Mutating a minibinder against archease

The target is protein archease from the TACK group.

Target sequence: MKRFEFLEHTSDAYVAAYGRTLEEAFENAALAMFEVMTDTSKVEPRERFEVSATGFDLYSLLYNWLEELLIIYYVNNVLLSRFKVREIAREGEEYHIAGEAYGEPFDPSRHEQRVEVKAVTYSLMEIKEKDGEYEVRVVFDI

Starting binder sequence: MEITRNHAEKLASIIRQYAERNGVDPDDPPLSDFLYKMGFSRRIARLILELIVEHEDEILALARQ

Co-folded model of the target and the binder:
């Protein structure tokens, strides 16, 4: 099963990410975001980061999930290459995500520098379910 | 907090890109507008700026290179 694919966009990175669960689609969106910036197959999942976020709907939850990961990259100078979403849950009017991400410090001698993702956006964002399959679409500003 | 040399070089590279796009001296960028004009989200821009200010002498020295 394809995890993600890049879609045509004139100026930014547009991704469709897939999963058999919503959690898996969120994981694969995170992988795609880092694939914009580097070859994730060259990033060793050595260091573990606990990640959590909230949102008022699933779109803001997806946005905040991806932004927390992007913050880890910029604040710690760490590239991430493995993602596990343990739970996406609704409590009252609020959605919660808890999971973890794995990676290692950026090393220019080993890691490809493609382009920087500067922001997660709501542009063209979609979250869809059909026949037990999930698809999320997101545009990253580069 | 200390940052690694590779981290400082990444931040310096961001400053050089800003200076090049805006035609300003990388040694004296207008940091208040810096990341907003680069297209970073507001949260990420603020966090990057805080790191740059905290380690300013090291990062600006690298940006000159």

All the structures and binding effects described here come from computation, and none has been measured.

1. Predicted engagement of the target by the R43Y variant falls sharply. In the starting design, R43 on the binder's third helix lies against target E67 and I71 and forms salt bridges with E67 and E68. Tyrosine keeps only the I71 contact, and binder S41 also loses its hydrogen bond to E67. A neutral ring is probably a poor substitute for a positive charge beside two carboxylates.

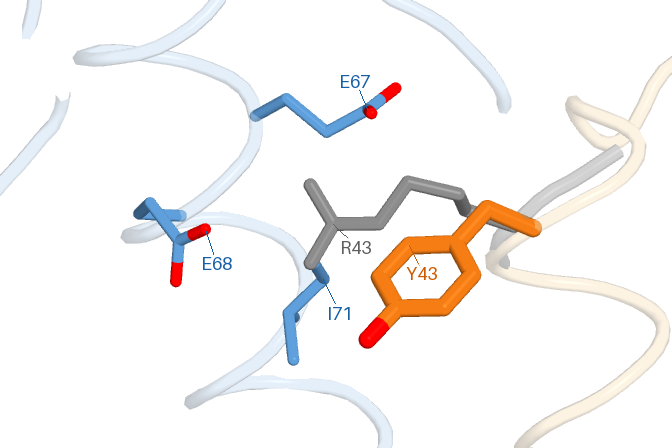
R43Y beside target E67, E68 and I71, with the old side chain in gray, the new one in orange and target residues in blue. Only one of the repeated predictions is pictured each time, with dashes for its possible hydrogen bonds; the description keeps to bonds found in a majority of the models.

2. The predicted effect of R43K/I48V/L51N on affinity is strongly detrimental. Lysine keeps the salt bridge to target E68 but not to E67. Further along the third helix, V48 and N51 still meet target Y74 and V75, though with less hydrophobic surface to offer. The binder's first helix gains contacts with target Q113 and E116, while binder N6 leaves P108 and L47 leaves V75. Any of the three mutations could be responsible.

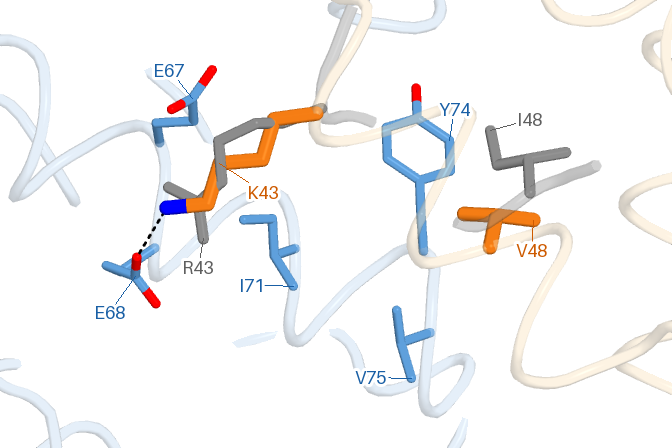
R43K and I48V with target E67, E68, I71, Y74 and V75.

3. With F40L/L47Y in place, the target is predicted to be engaged far less well than by the parent, still the starting design. F40, in the loop before the binder's third helix, normally rests on target Y74 and K118, and binder L47 on I71 and V75. The variant cannot be placed reliably, so I can only suspect that losing one ring, or crowding in another, spoils the hydrophobic fit.

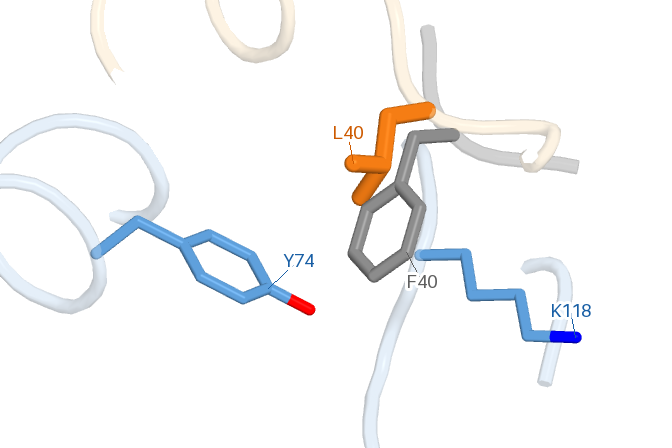
F40L with target Y74 and K118.

4. It seems from the prediction that N6H/S41Q is very unfavorable to binding. The parent's N6, on the first helix, touches target P108. Its loop residue S41 hydrogen bonds to target E67 and pairs backbone to backbone with K118. No dependable binding mode emerges for the variant. Glutamine may be too large where the backbones come so close, although the histidine could also contribute.

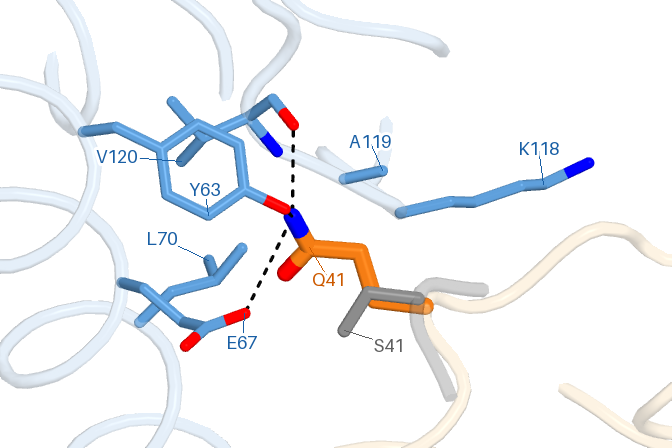
S41Q among target Y63, E67, L70, K118, A119 and V120.

5. Modelled engagement of the target by the I14F variant strengthens. Isoleucine on the binder's first helix only grazes target Y74, whereas phenylalanine settles against both Y74 and E116. The larger ring likely fills space that was left open. This variant becomes the parent.

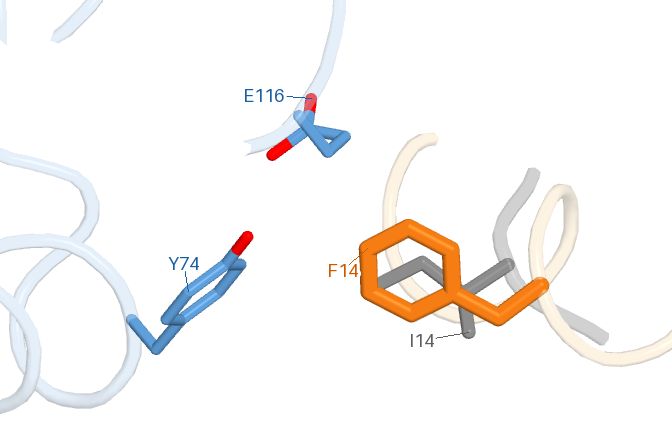
I14F with target Y74 and E116.

6. The computed effect of H7Y/K10Y/F40E on affinity is severely detrimental. On the parent's first helix, H7 hydrogen bonds to the backbone of target Y74 and touches N76 and N77, while K10 makes a hydrogen bond to Y73 and a salt bridge to E116. The variant has no trustworthy placement. It removes the lysine's charge and puts a carboxylate where binder F40 covered Y74, so there are several plausible causes.

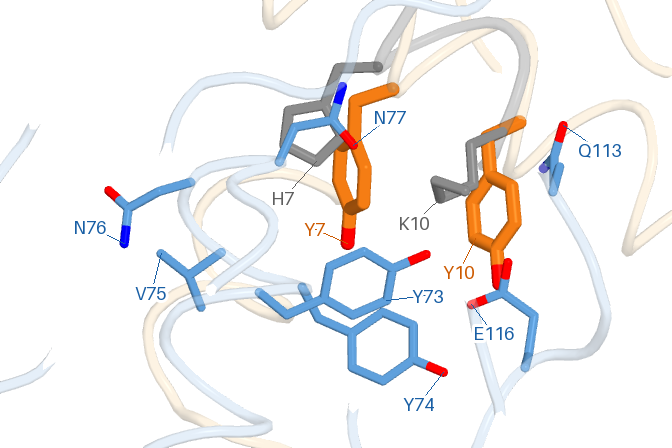
K10Y and H7Y laid onto the earlier design's pose, near target Y73, Y74, N76, N77 and E116.

7. With M38Q in place, the target is expected to be engaged about as well as by the parent. This residue on the binder's second helix hydrogen bonds to target K118 through its backbone, which glutamine does too. That probably explains the indifference, and the parent keeps methionine.

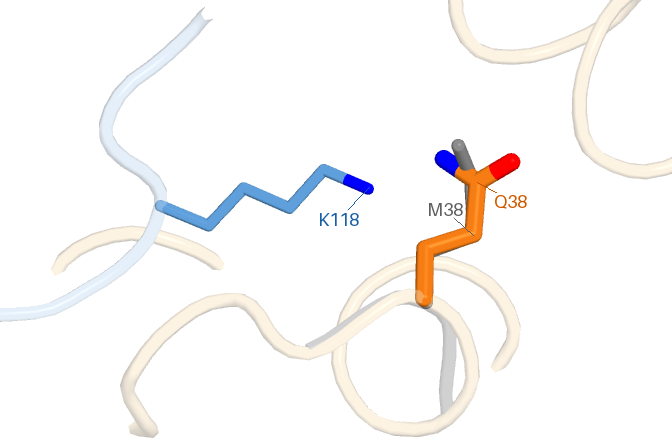
M38Q with target K118.

8. In the model, M38F/F40D appears highly unfavorable to binding. The variant finds no convincing position on the target, leaving the fate of the bond from binder residue 38 to target K118 unknown. I suspect the aspartate, which cannot cover target Y74 as F40 does, but a bulky ring at 38 is not tested separately.

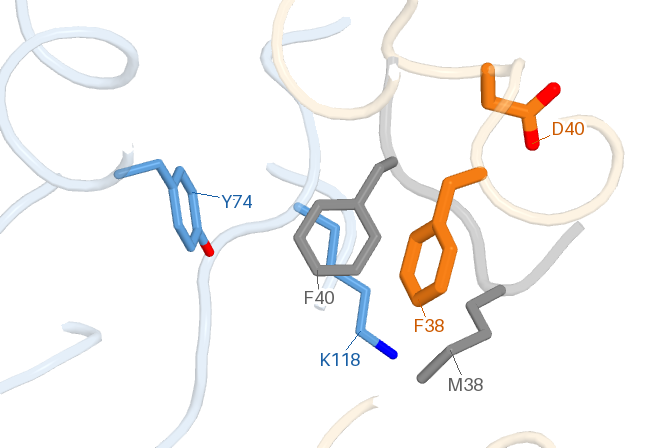
F40D and M38F laid onto the earlier design's pose, with target Y74 and K118.

9. Predicted engagement of the target by the K10V/R21G/L47M variant weakens. Valine touches target F106 but gives up the lysine's bonds to Y73 and E116, and binder N6 gains a hydrogen bond to the F106 backbone. M47 preserves the contacts with target I71 and V75. G21 removes a positive charge near target K118, which ought to help, but glycine can destabilize a helix. That, or the lost lysine bonds, may account for the decline.

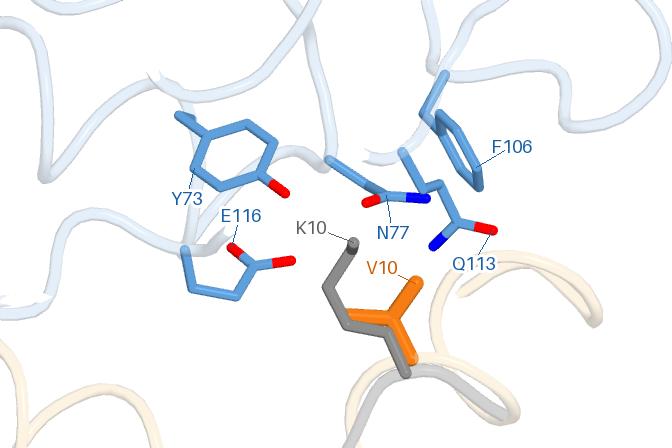
K10V among target Y73, N77, F106, Q113 and E116.

10. The expected effect of Q17E/Y36I/S41G on affinity is beneficial. Binder G41 keeps the backbone pairing with target K118, so the serine's lost hydrogen bond to E67 is apparently dispensable here. E17, on the first helix, brings a complementary charge just within reach of K118. Position 36, on the second helix, makes no lasting target contact before or after. The credit cannot be divided, and all three mutations pass into the parent.

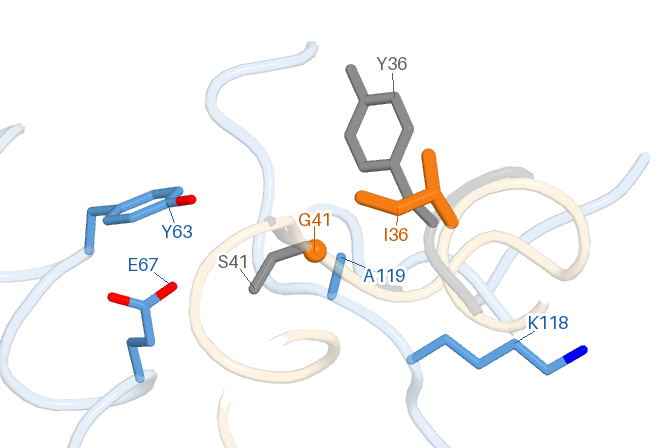
S41G and Y36I, with target Y63, E67, K118 and A119.

11. With N6S/R43A in place, the target is predicted to be engaged less well than by the parent. Serine stays on target P108 and adds a hydrogen bond to N77, while binder H7 loses a contact it had with V75. Alanine hardly reaches target E67 and I71 and forfeits both salt bridges. As in round 1, the missing charge at 43 is the likely cost.

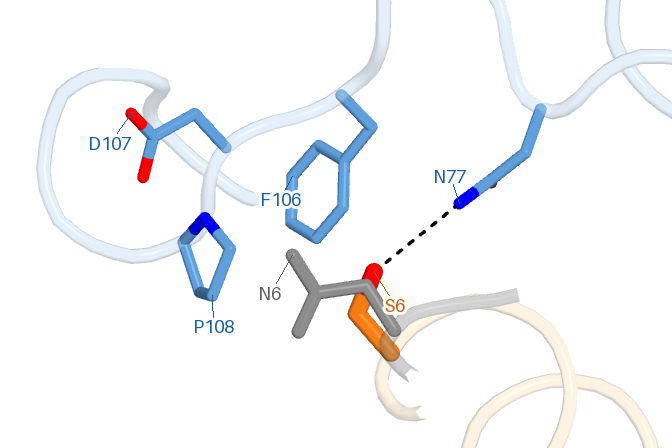
N6S with target N77, F106, D107 and P108.

12. H7Y/G41Y/R43A looks, by computation, very unfavorable to binding. The parent uses these positions to reach the backbones of target Y74 and K118 and the E67/E68 pair. With no reliable model of the new complex, I can only infer that large rings at two close approaches compound the loss of the arginine.

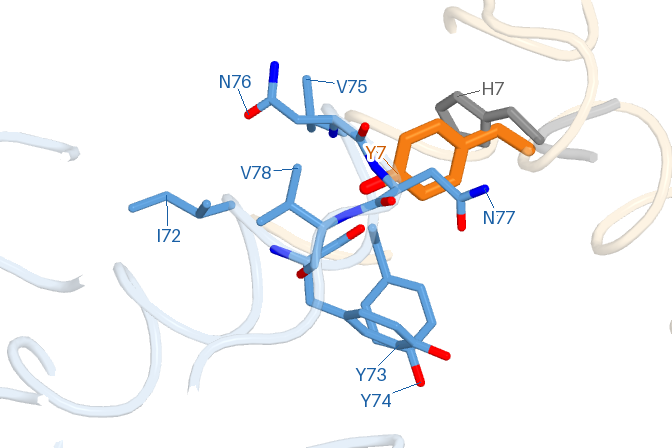
H7Y laid onto the earlier design's pose, beside target residues I72 through V78.

13. Computed engagement of the target by the N6M/H7N/F14Y variant drops steeply. M6 adds target F106 to its P108 contact. N7, however, retains only target N77, losing the Y74 backbone bond and the contacts with V75 and N76. Y14 hydrogen bonds to E116 in place of packing against it and Y74, and binder I44 loses a contact with E67. The first helix's weaker hold around Y74 may explain the result.

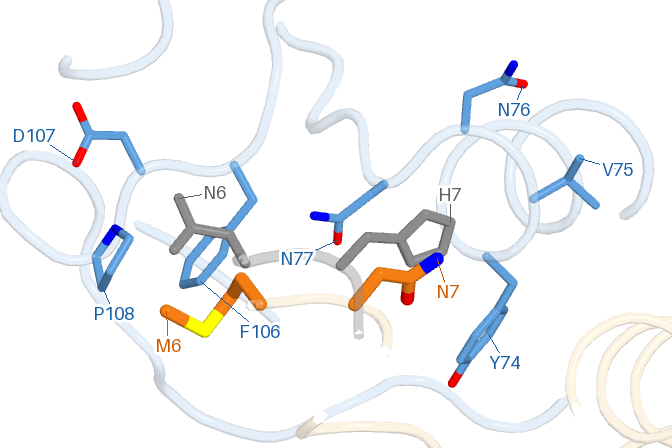
H7N and N6M with target Y74, V75, N76, N77, F106 and P108.

14. The modelled effect of K10V/G39Q/R43K on affinity is detrimental. V10 again trades bonds to target Y73 and E116 for contact with F106, and K43 again bridges only to E68. In the binder's loop, G39 skims target K118, A119 and D141, whereas glutamine skims just K118. Binder E17 gains a salt bridge to K118 and H7 a hydrogen bond to N77, but I44 and L51 part from E67 and V75. The gains apparently do not cover the losses.

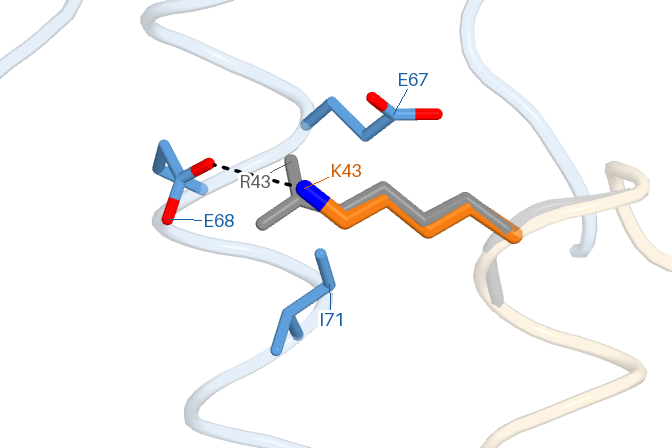
R43K with target E67, E68 and I71.

15. With M1E/P29V in place, the target is predicted to be engaged better than by the parent. Both positions lie in binder loops, and neither holds a steady contact with the target before or after. The only change at the interface is that binder I44 leaves target E67, so the contacts do not explain the gain. Both mutations are carried forward.

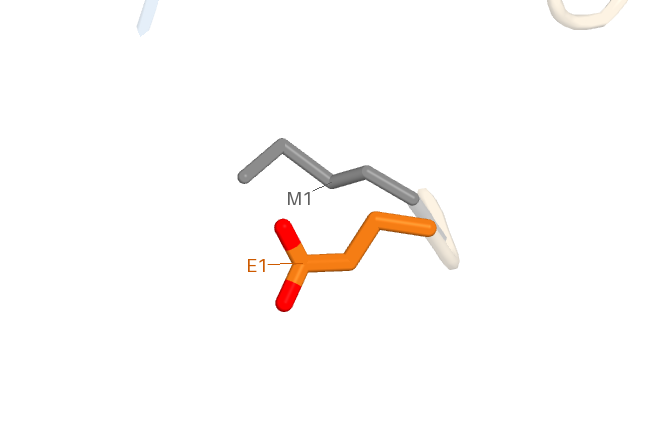
M1E, with no target residue close enough to be drawn.

16. The prediction suggests that N6R/H7Q is strongly unfavorable to binding. R6 keeps target P108 and adds a salt bridge to D107. Q7 still touches N77, but bonds to the backbone of V75 instead of Y74 and no longer packs against V75 or N76. Binder K10 also loses a contact with target F106. The new salt bridge seems unable to make up for the histidine's fit, though neither mutation is tested alone.

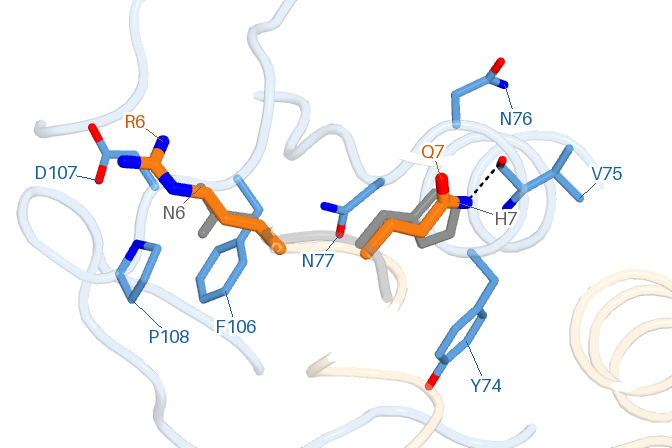
H7Q and N6R with target Y74, V75, N76, N77, D107 and P108.

The best design comes from round 15 and carries M1E/I14F/Q17E/P29V/Y36I/S41G. Its interface is modelled with confidence, and it is predicted to bind far better than the starting design.

Final binder sequence: EEITRNHAEKLASFIREYAERNGVDPDDVPLSDFLIKMGFGRRIARLILELIVEHEDEILALARQ

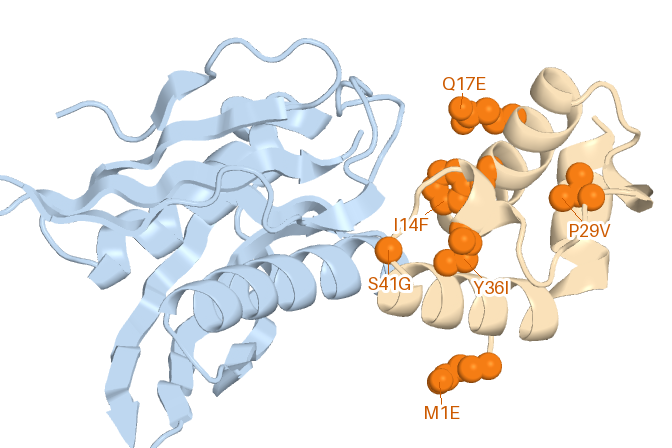
The final complex, with the target in pale blue, the binder in pale orange and side chains that differ from the start as orange spheres.

For this target, the predictions favor a hydrophobic cover over L70, I71, Y74 and V75, supplied by binder F14, F40, I44, L47, I48 and L51. Phenylalanine at 14 is the one gain traced to a single mutation. Around that cover, they favor arginine at binder position 43 for target E67 and E68, lysine at 10 for Y73 and E116, and histidine at 7 for the Y74 backbone and the residues just beyond it. Target K118 is held by the binder's backbone at 38 and 41, with methionine or glutamine acceptable at 38 and a small residue apparently preferred at 41.

The clearest thing to avoid is trading R43 for a neutral residue such as tyrosine. The models also discourage replacing H7, K10 or F40, shortening R43 to lysine and adding bulk at 41, although those mutations are only seen in combination. Extra contacts from binder position 6, on the target's F106–P108 loop, do not rescue any variant in which they appear.